Changes to a minibinder against an N-acetyltransferase domain-containing protein

The target was an N-acetyltransferase domain-containing protein from the Patescibacteria group.

Target sequence: MDISVRQMKDSDYEAVHHIDILTQKQYLGDEFDHLSEEKQEKHLVSRISEFLINVNTGFCFVAEDEGKIIGFLLAHETLPFHGKLYIRYVGLDPKYQGKGLGVLMCNELVKKAYENNIEQITALINLDNPQSLKLCEKVGFIIKDRKEAVLEL

Starting binder: MKMTKTTIPQLKDPNMEIYKIHEDVYLVVINRGFGEYLYVVLQEPDGRIRMYQELDDKDEILDYIEELLKFLQ

In silico complex, binder last:
Amino acid sequence: MDISVRQMKDSDYEAVHHIDILTQKQYLGDEFDHLSEEKQEKHLVSRISEFLINVNTGFCFVAEDEGKIIGFLLAHETLPFHGKLYIRYVGLDPKYQGKGLGVLMCNELVKKAYENNIEQITALINLDNPQSLKLCEKVGFIIKDRKEAVLEL
Amino acid sequence: MKMTKTTIPQLKDPNMEIYKIHEDVYLVVINRGFGEYLYVVLQEPDGRIRMYQELDDKDEILDYIEELLKFLQ
Repeated sequence: MDISVRQMKDSDYEAVHHIDILTQKQYLGDEFDHLSEEKQEKHLVSRISEFLINVNTGFCFVAEDEGKIIGFLLAHETLPFHGKLYIRYVGLDPKYQGKGLGVLMCNELVKKAYENNIEQITALINLDNPQSLKLCEKVGFIIKDRKEAVLEL
Repeated sequence: MKMTKTTIPQLKDPNMEIYKIHEDVYLVVINRGFGEYLYVVLQEPDGRIRMYQELDDKDEILDYIEELLKFLQ
């Protein structure tokens, strides 16, 4: 296994989309098959437009195994303040999970962040996602609690 | 507020409509068959694109843009 991390480019969309689908199905499990066709379609639909916005921020990366894209990281700066990055999404092919590859991608993001005078990197993590929590600890994030308030209408 | 239809070379997709709102500030409308998605995008002087936030309401967009432009002065 020969892993390298490089900056994402526009031509990576097909591979990124494939990994996104794999990780969504992994997260949902059997619940995906129980969704209505409309909801399934929303999970599978092409999102190339949103991808183009993200990749052109310059803070997105792919992990490659001998030229095959097997993981990705999407991040962008949060307006209106310069200097704050938000990690929108980290995806890994299920076959490559648990091998520290998320850390490799995050380390490249940190290098890019220093080059661009970024002061803070944040992410939101579901409590039932222990892989993402472990990744954040290994990279050096401080985990903070946040309350979500919901008003049903 | 006046919005002029334009293009951004890095954002070429037939499902996108792009409007210039102010110097380096754009509204991007993404049309998928099940709805519209709205983004306010700031382009940096080096050509980098910054994604801000998806907004659900056109009236909310105008108020948001006004506040953003005051902040960016």

All structures and binding outcomes described here were computed rather than measured.

1. Through R50K the binder was modified, and its predicted affinity rose sharply. Arg50, on the binder's fourth strand, had lain against target Glu77 and Leu79, forming a salt bridge to Glu77 and a hydrogen bond to His82. The lysine only grazed Glu77 and His82. Meanwhile binder Arg48 and Ile49 gained contacts with target Thr57, and binder Phe34 met target Glu41. The smaller cation may have let its neighbours settle, but its own contacts did not explain the gain. This variant became the incumbent.

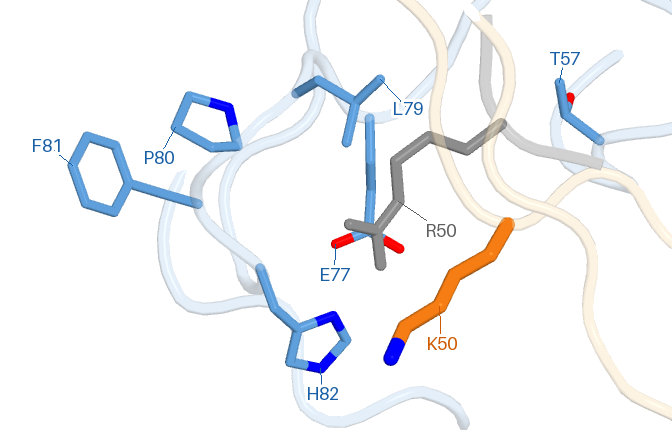
R50K near target Glu77, Leu79 and His82, with the old side chain in gray, the new one in orange and target residues in blue. Each close-up shows one of several predicted models, with close polar atoms joined by dashes; a bond that most other predictions lack is treated as absent in the text.

2. With K12M, the modelled association seemed to deteriorate. Lysine and methionine alike merely brushed target Leu52 from this binder loop. The losses lay elsewhere, as binder Met16, Phe34 and Met51 parted from target Leu52, Glu41 and Pro80, respectively. Removing the charge bought no new packing, and Lys12 was retained.

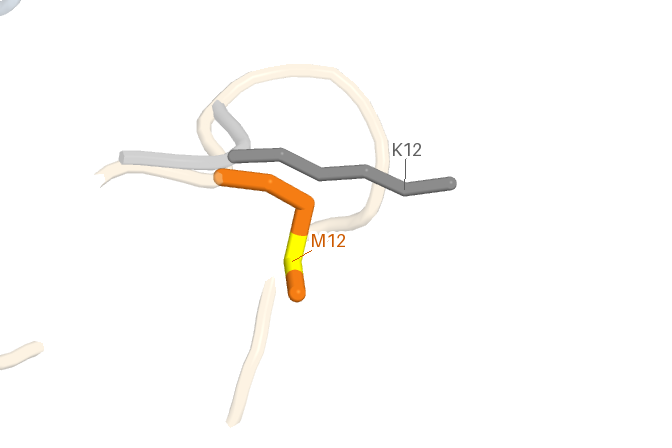
K12M, with no target residue near enough to be drawn.

3. What D13L and R32T produced together was far weaker predicted binding. Binder Asp13, in a loop, had hydrogen-bonded to target Ser49, and binder Arg32, on the second strand, had formed a salt bridge with target Glu50. The variant could not be placed reliably on the target. A leucine side chain cannot hydrogen-bond and threonine has no charge, so either loss could have been responsible. The incumbent stood.

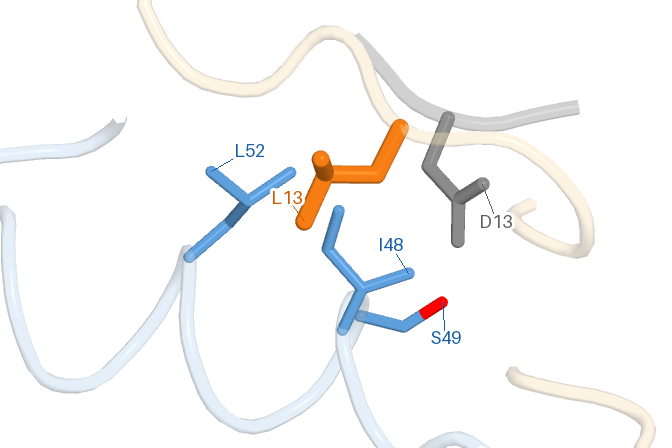
D13L laid onto the earlier design's pose, beside target Ile48, Ser49 and Leu52.

4. For this binder, E44L was predicted to help binding. Neither side chain at this third-strand position kept contact with the target, so the effect was presumably indirect. Binder Glu36 gained a salt bridge to target Lys42, while binder Phe34 and Leu38 settled against target Glu38 and Glu50, respectively. In exchange, binder Ile30 and Tyr39 left target Glu50, and binder Gln10 lost a backbone hydrogen bond to target Asn56. E44L joined R50K in the incumbent.

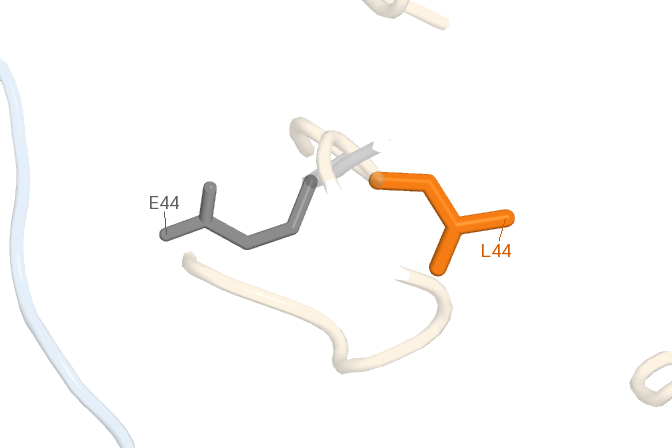
E44L, with the old binder laid onto the new pose and no target residue within drawing range.

5. When the binder was modified through N31D, its computed affinity held steady. Neither the amide nor the acid at this second-strand position engaged the target, which may explain why the added charge was tolerated. Binder Arg48 exchanged contact with target Gly58 for a hydrogen bond to the backbone of target Thr57. The change was not kept.

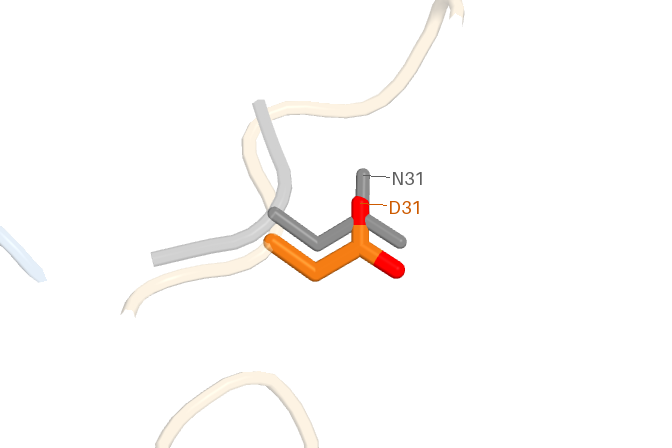
N31D, with no target residue close enough to appear.

6. With F71I, the predicted association appeared to weaken. Phe71, on the binder's helix, had rested on target Pro80, whereas isoleucine made no lasting contact; binder Arg48 also left target Gly58. Aromatic faces pair well with proline rings, and the shorter, branched side chain probably could not span the gap. Phe71 stayed.

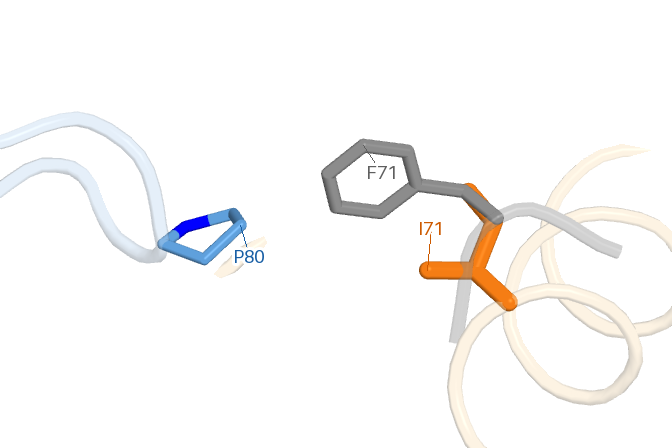
F71I beside target Pro80.

7. What K50R and L55T produced was essentially unaltered binding in the prediction. In the incumbent, binder Lys50 by now lay against target Glu77 and Leu79 and formed a salt bridge with Glu77, and arginine did the same. Further along the fourth strand, neither Leu55 nor Thr55 engaged the target. Neither change was adopted.

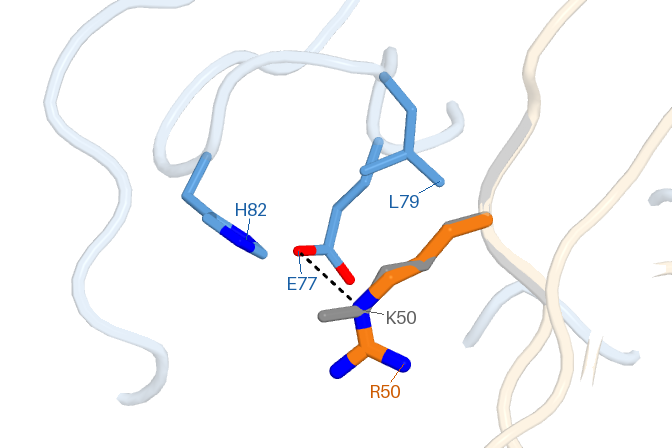
K50R with target Glu77, Leu79 and His82.

8. For this binder, D13W with E54A was predicted to hinder binding severely. The pair removed the loop aspartate that hydrogen-bonded to target Ser49 and the fourth-strand glutamate that formed a salt bridge with target Arg88. No dependable arrangement of the complex emerged. The bulky indole, the loss of polar partners or both might have been the cause, and the incumbent remained.

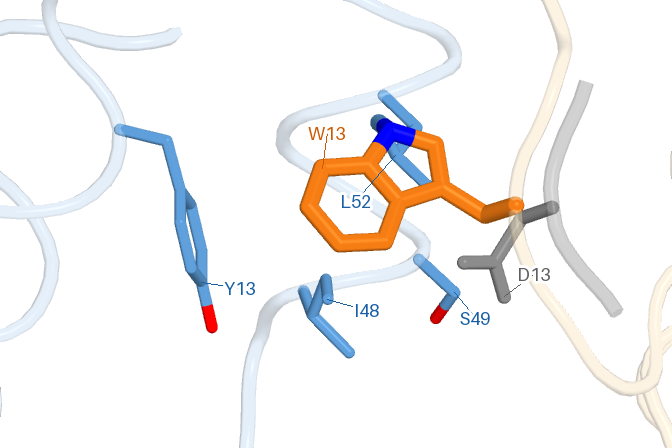
D13W among target Tyr13, Ile48, Ser49 and Leu52.

9. Through L38A and M51F the binder was altered, and its predicted affinity fell steeply. On the third strand, alanine lost the contact that binder Leu38 had made with target Glu50. Binder Met51 had lain against target His76 while its backbone hydrogen-bonded to those of target Glu77 and Leu79. Phenylalanine kept His76 and reached target Ile53, but the backbone bonds disappeared, and binder Arg48 lost target Gly58, Phe59 and Asn116. The rigid ring may have pried the fourth strand away, although its effect could not be separated from that of L38A. Both were discarded.

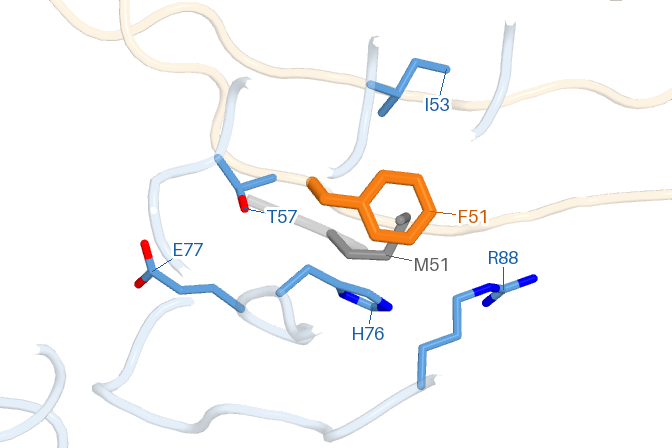
M51F with target Ile53, Thr57, His76, Glu77 and Arg88.

10. With Q10R, the modelled association seemed to hold. Binder Gln10, in a loop, had leaned on target Asn56; arginine preserved that contact and added a hydrogen bond to the same residue. Such a bond may yield little when it merely replaces bonds to water. The incumbent kept Gln10.

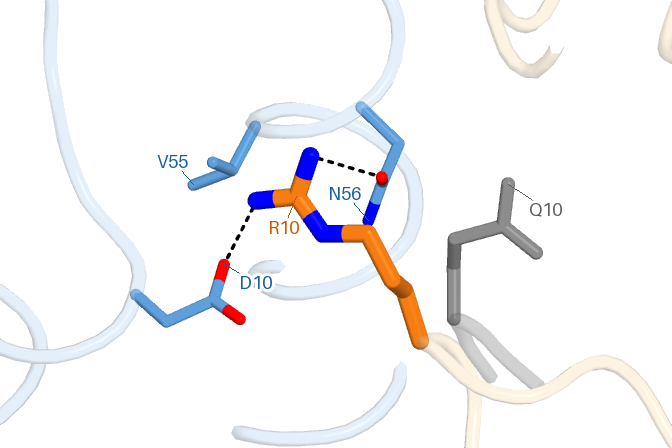
Q10R near target Asp10, Val55 and Asn56.

11. What Q43N and E54H brought was much weaker computed binding. Gln43, on the binder's third strand, had touched target Leu79, which the shorter asparagine no longer reached. Histidine, lacking the negative charge of binder Glu54, lost the salt bridge to target Arg88. Binder Arg48 also parted from target Gly58 and Asn116. The result again suggested a role for the salt bridge without isolating it, and the pair was dropped.

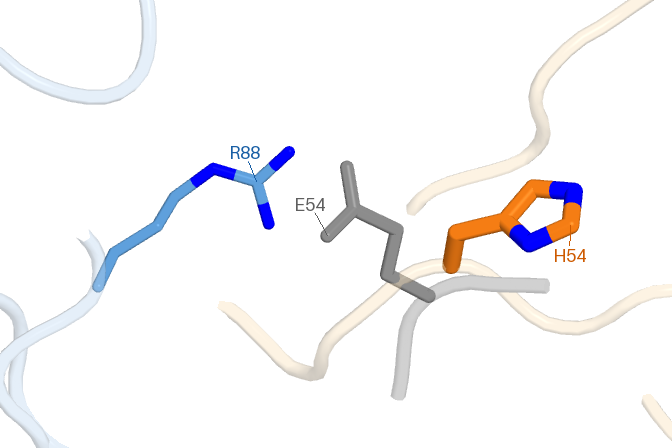
E54H beside target Arg88.

12. For this binder, I30Y greatly hindered predicted binding. Ile30, on the second strand, had sat against target Ser49. Tyrosine reached target Val45 and Leu52 as well, but the binder shifted on the target. Although fresh contacts formed, binder Leu11 lost target Leu52, and binder Asp13 and Met16 lost their hydrogen bond and packing, respectively, with target Ser49. The ring was probably too large for the space, and Ile30 was retained.

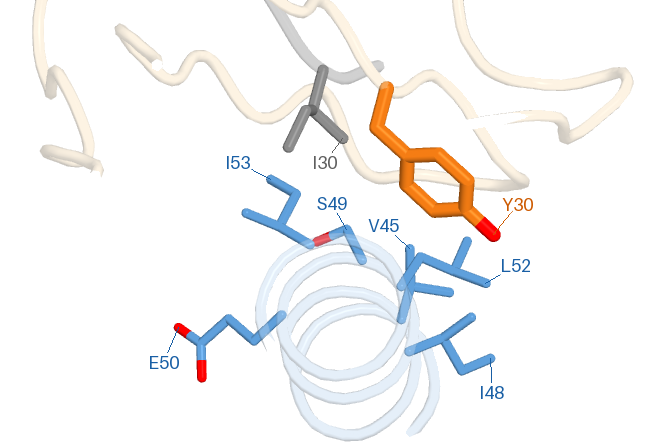
I30Y amid target Val45, Ser49, Glu50, Leu52 and Ile53.

13. The binder was modified through Q10L, and its expected affinity stayed level. Leucine rested on target Asn56 as glutamine had. Taken with Q10R, this suggested that the loop position was largely indifferent to polarity or charge among side chains able to make that contact. The incumbent was unchanged.

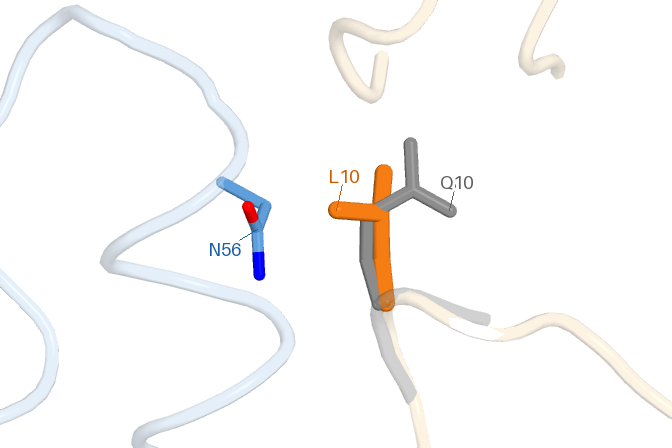
Q10L next to target Asn56.

14. With E54I, the predicted association seemed to deteriorate badly. A branched hydrocarbon replaced the binder carboxylate that had paired with target Arg88, and the binder's placement became uncertain. Because this step involved no other change, it showed that replacing Glu54 could be costly in itself, most plausibly through loss of the salt bridge. Glu54 stayed.

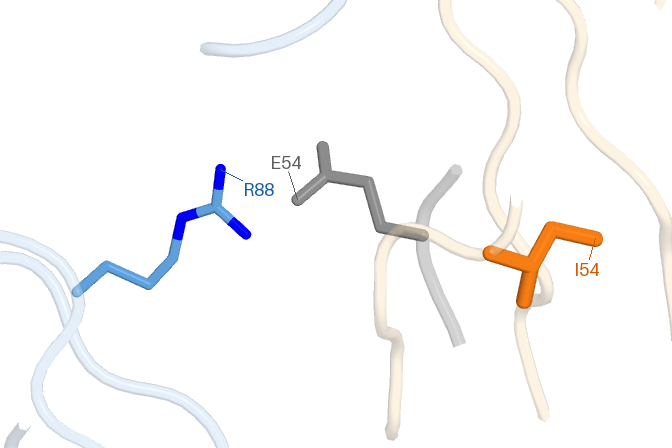
E54I laid onto the earlier design's pose, with target Arg88.

15. What M16I and P45K produced was tighter predicted binding. Met16, on the binder's first strand, had touched target Ser49 and Leu52, while isoleucine kept only Ser49. Binder position 45, on the third strand, had no stable target contact before or after. Binder Ile30 regained target Glu50, and binder Arg48 left target Phe59. These contacts did not explain the gain. Isoleucine generally suits strands and proline often disrupts them, so either change might have steadied the sheet. Both entered the incumbent.

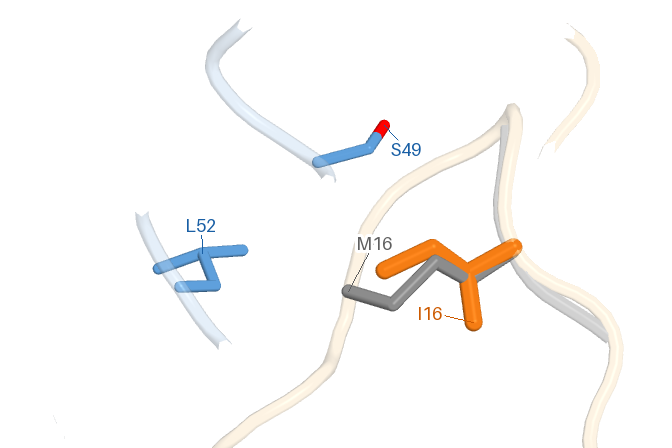
M16I with target Ser49 and Leu52.

16. For this binder, D13N with K50R was binding-neutral in the model. Binder Asn13 preserved the hydrogen bond to target Ser49, suggesting that this bond needed no negative charge. Binder Arg50 reproduced the lysine's contacts with target Glu77 and Leu79. Binder Ile30 and Leu38 slipped off target Glu50 without evident net cost. Neither change was carried forward.

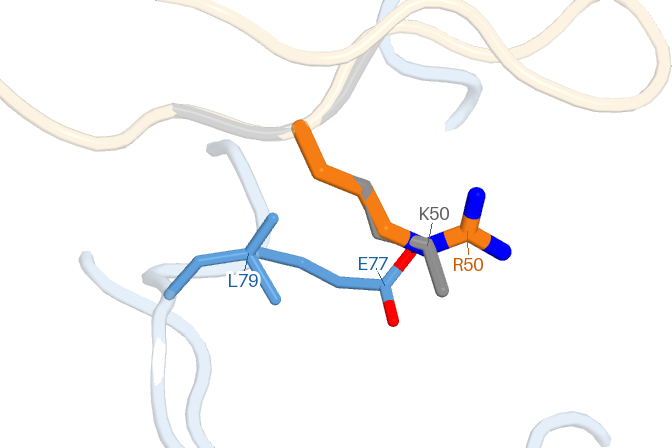
K50R beside target Glu77 and Leu79.

17. When the binder was altered through K50R alone, its predicted affinity held steady. Both cations lay against target Glu77 and Leu79 and formed the salt bridge to Glu77. Reversing the first step thus did not undo its large gain, which suggested that the advantage of lysine had depended on the starting sequence. The incumbent kept Lys50.

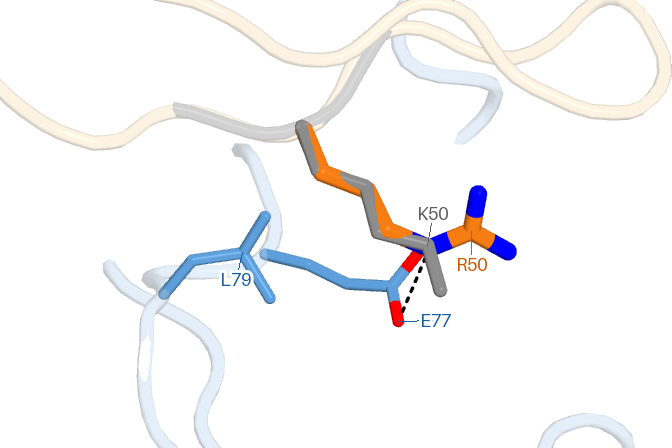
K50R with target Glu77 and Leu79 alongside.

18. With N15G and E54I, the computed association appeared to worsen. Binder loop position 15 only skimmed target Ser49, whether as asparagine or glycine. Binder Ile54 scarcely reached target Arg88 and formed no salt bridge, while binder Met51 gained contact with target Ile53. The penalty was milder than for E54I in step 14, but the incumbent also differed, so glycine could not be credited. The pair was rejected.

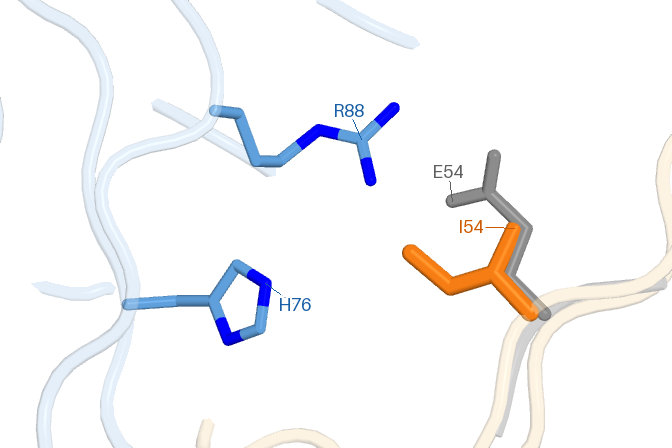
E54I near target His76 and Arg88.

The best design was the incumbent from step 15, which carried M16I, E44L, P45K and R50K. It was predicted to bind far better than the starting binder, and its interface was modelled with confidence.

Final binder: MKMTKTTIPQLKDPNIEIYKIHEDVYLVVINRGFGEYLYVVLQLKDGRIKMYQELDDKDEILDYIEELLKFLQ

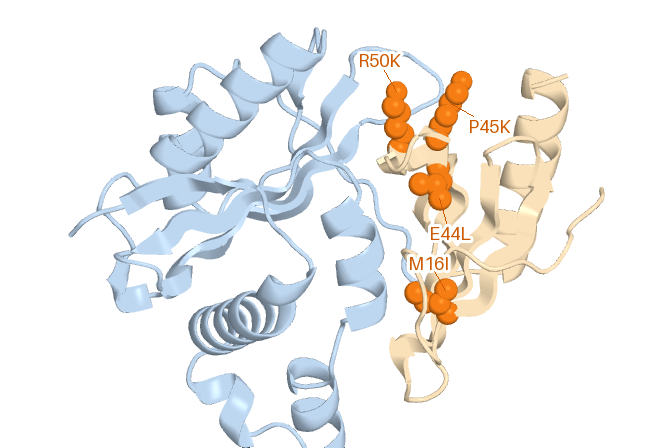
The whole final complex, with the target in pale blue, the binder in pale orange and side chains that differ from the start as orange spheres.

The predictions favored a binder whose fourth strand met the target backbone to backbone, with binder Ile49 bonded to target Asn56 and binder Met51 to target Glu77 and Leu79. Complementary charges flanked this pairing. The best supported was glutamate at binder position 54, facing target Arg88, since every variant lacking it fared worse. Target Glu77 was met by binder Arg48 and a cation at position 50, where lysine was preferred at first and arginine later served equally. Farther off, binder Arg32 and Glu36 paired with target Glu50 and Lys42, though neither was tested alone.

The predictions also favored an aromatic ring at binder position 71 against target Pro80, a compact hydrophobic side chain at 30 and, less certainly, a small hydrogen-bonding one at 13, the last two facing target Ser49. Binder position 10 was permissive. Leu44, and Ile16 together with Lys45, were preferred, apparently for indirect reasons. The models disfavored removing the acid at 54, replacing the ring at 71 with a shorter aliphatic group, and adding aromatic bulk at 30 or possibly 51, where extra packing came at the expense of existing hydrogen bonds.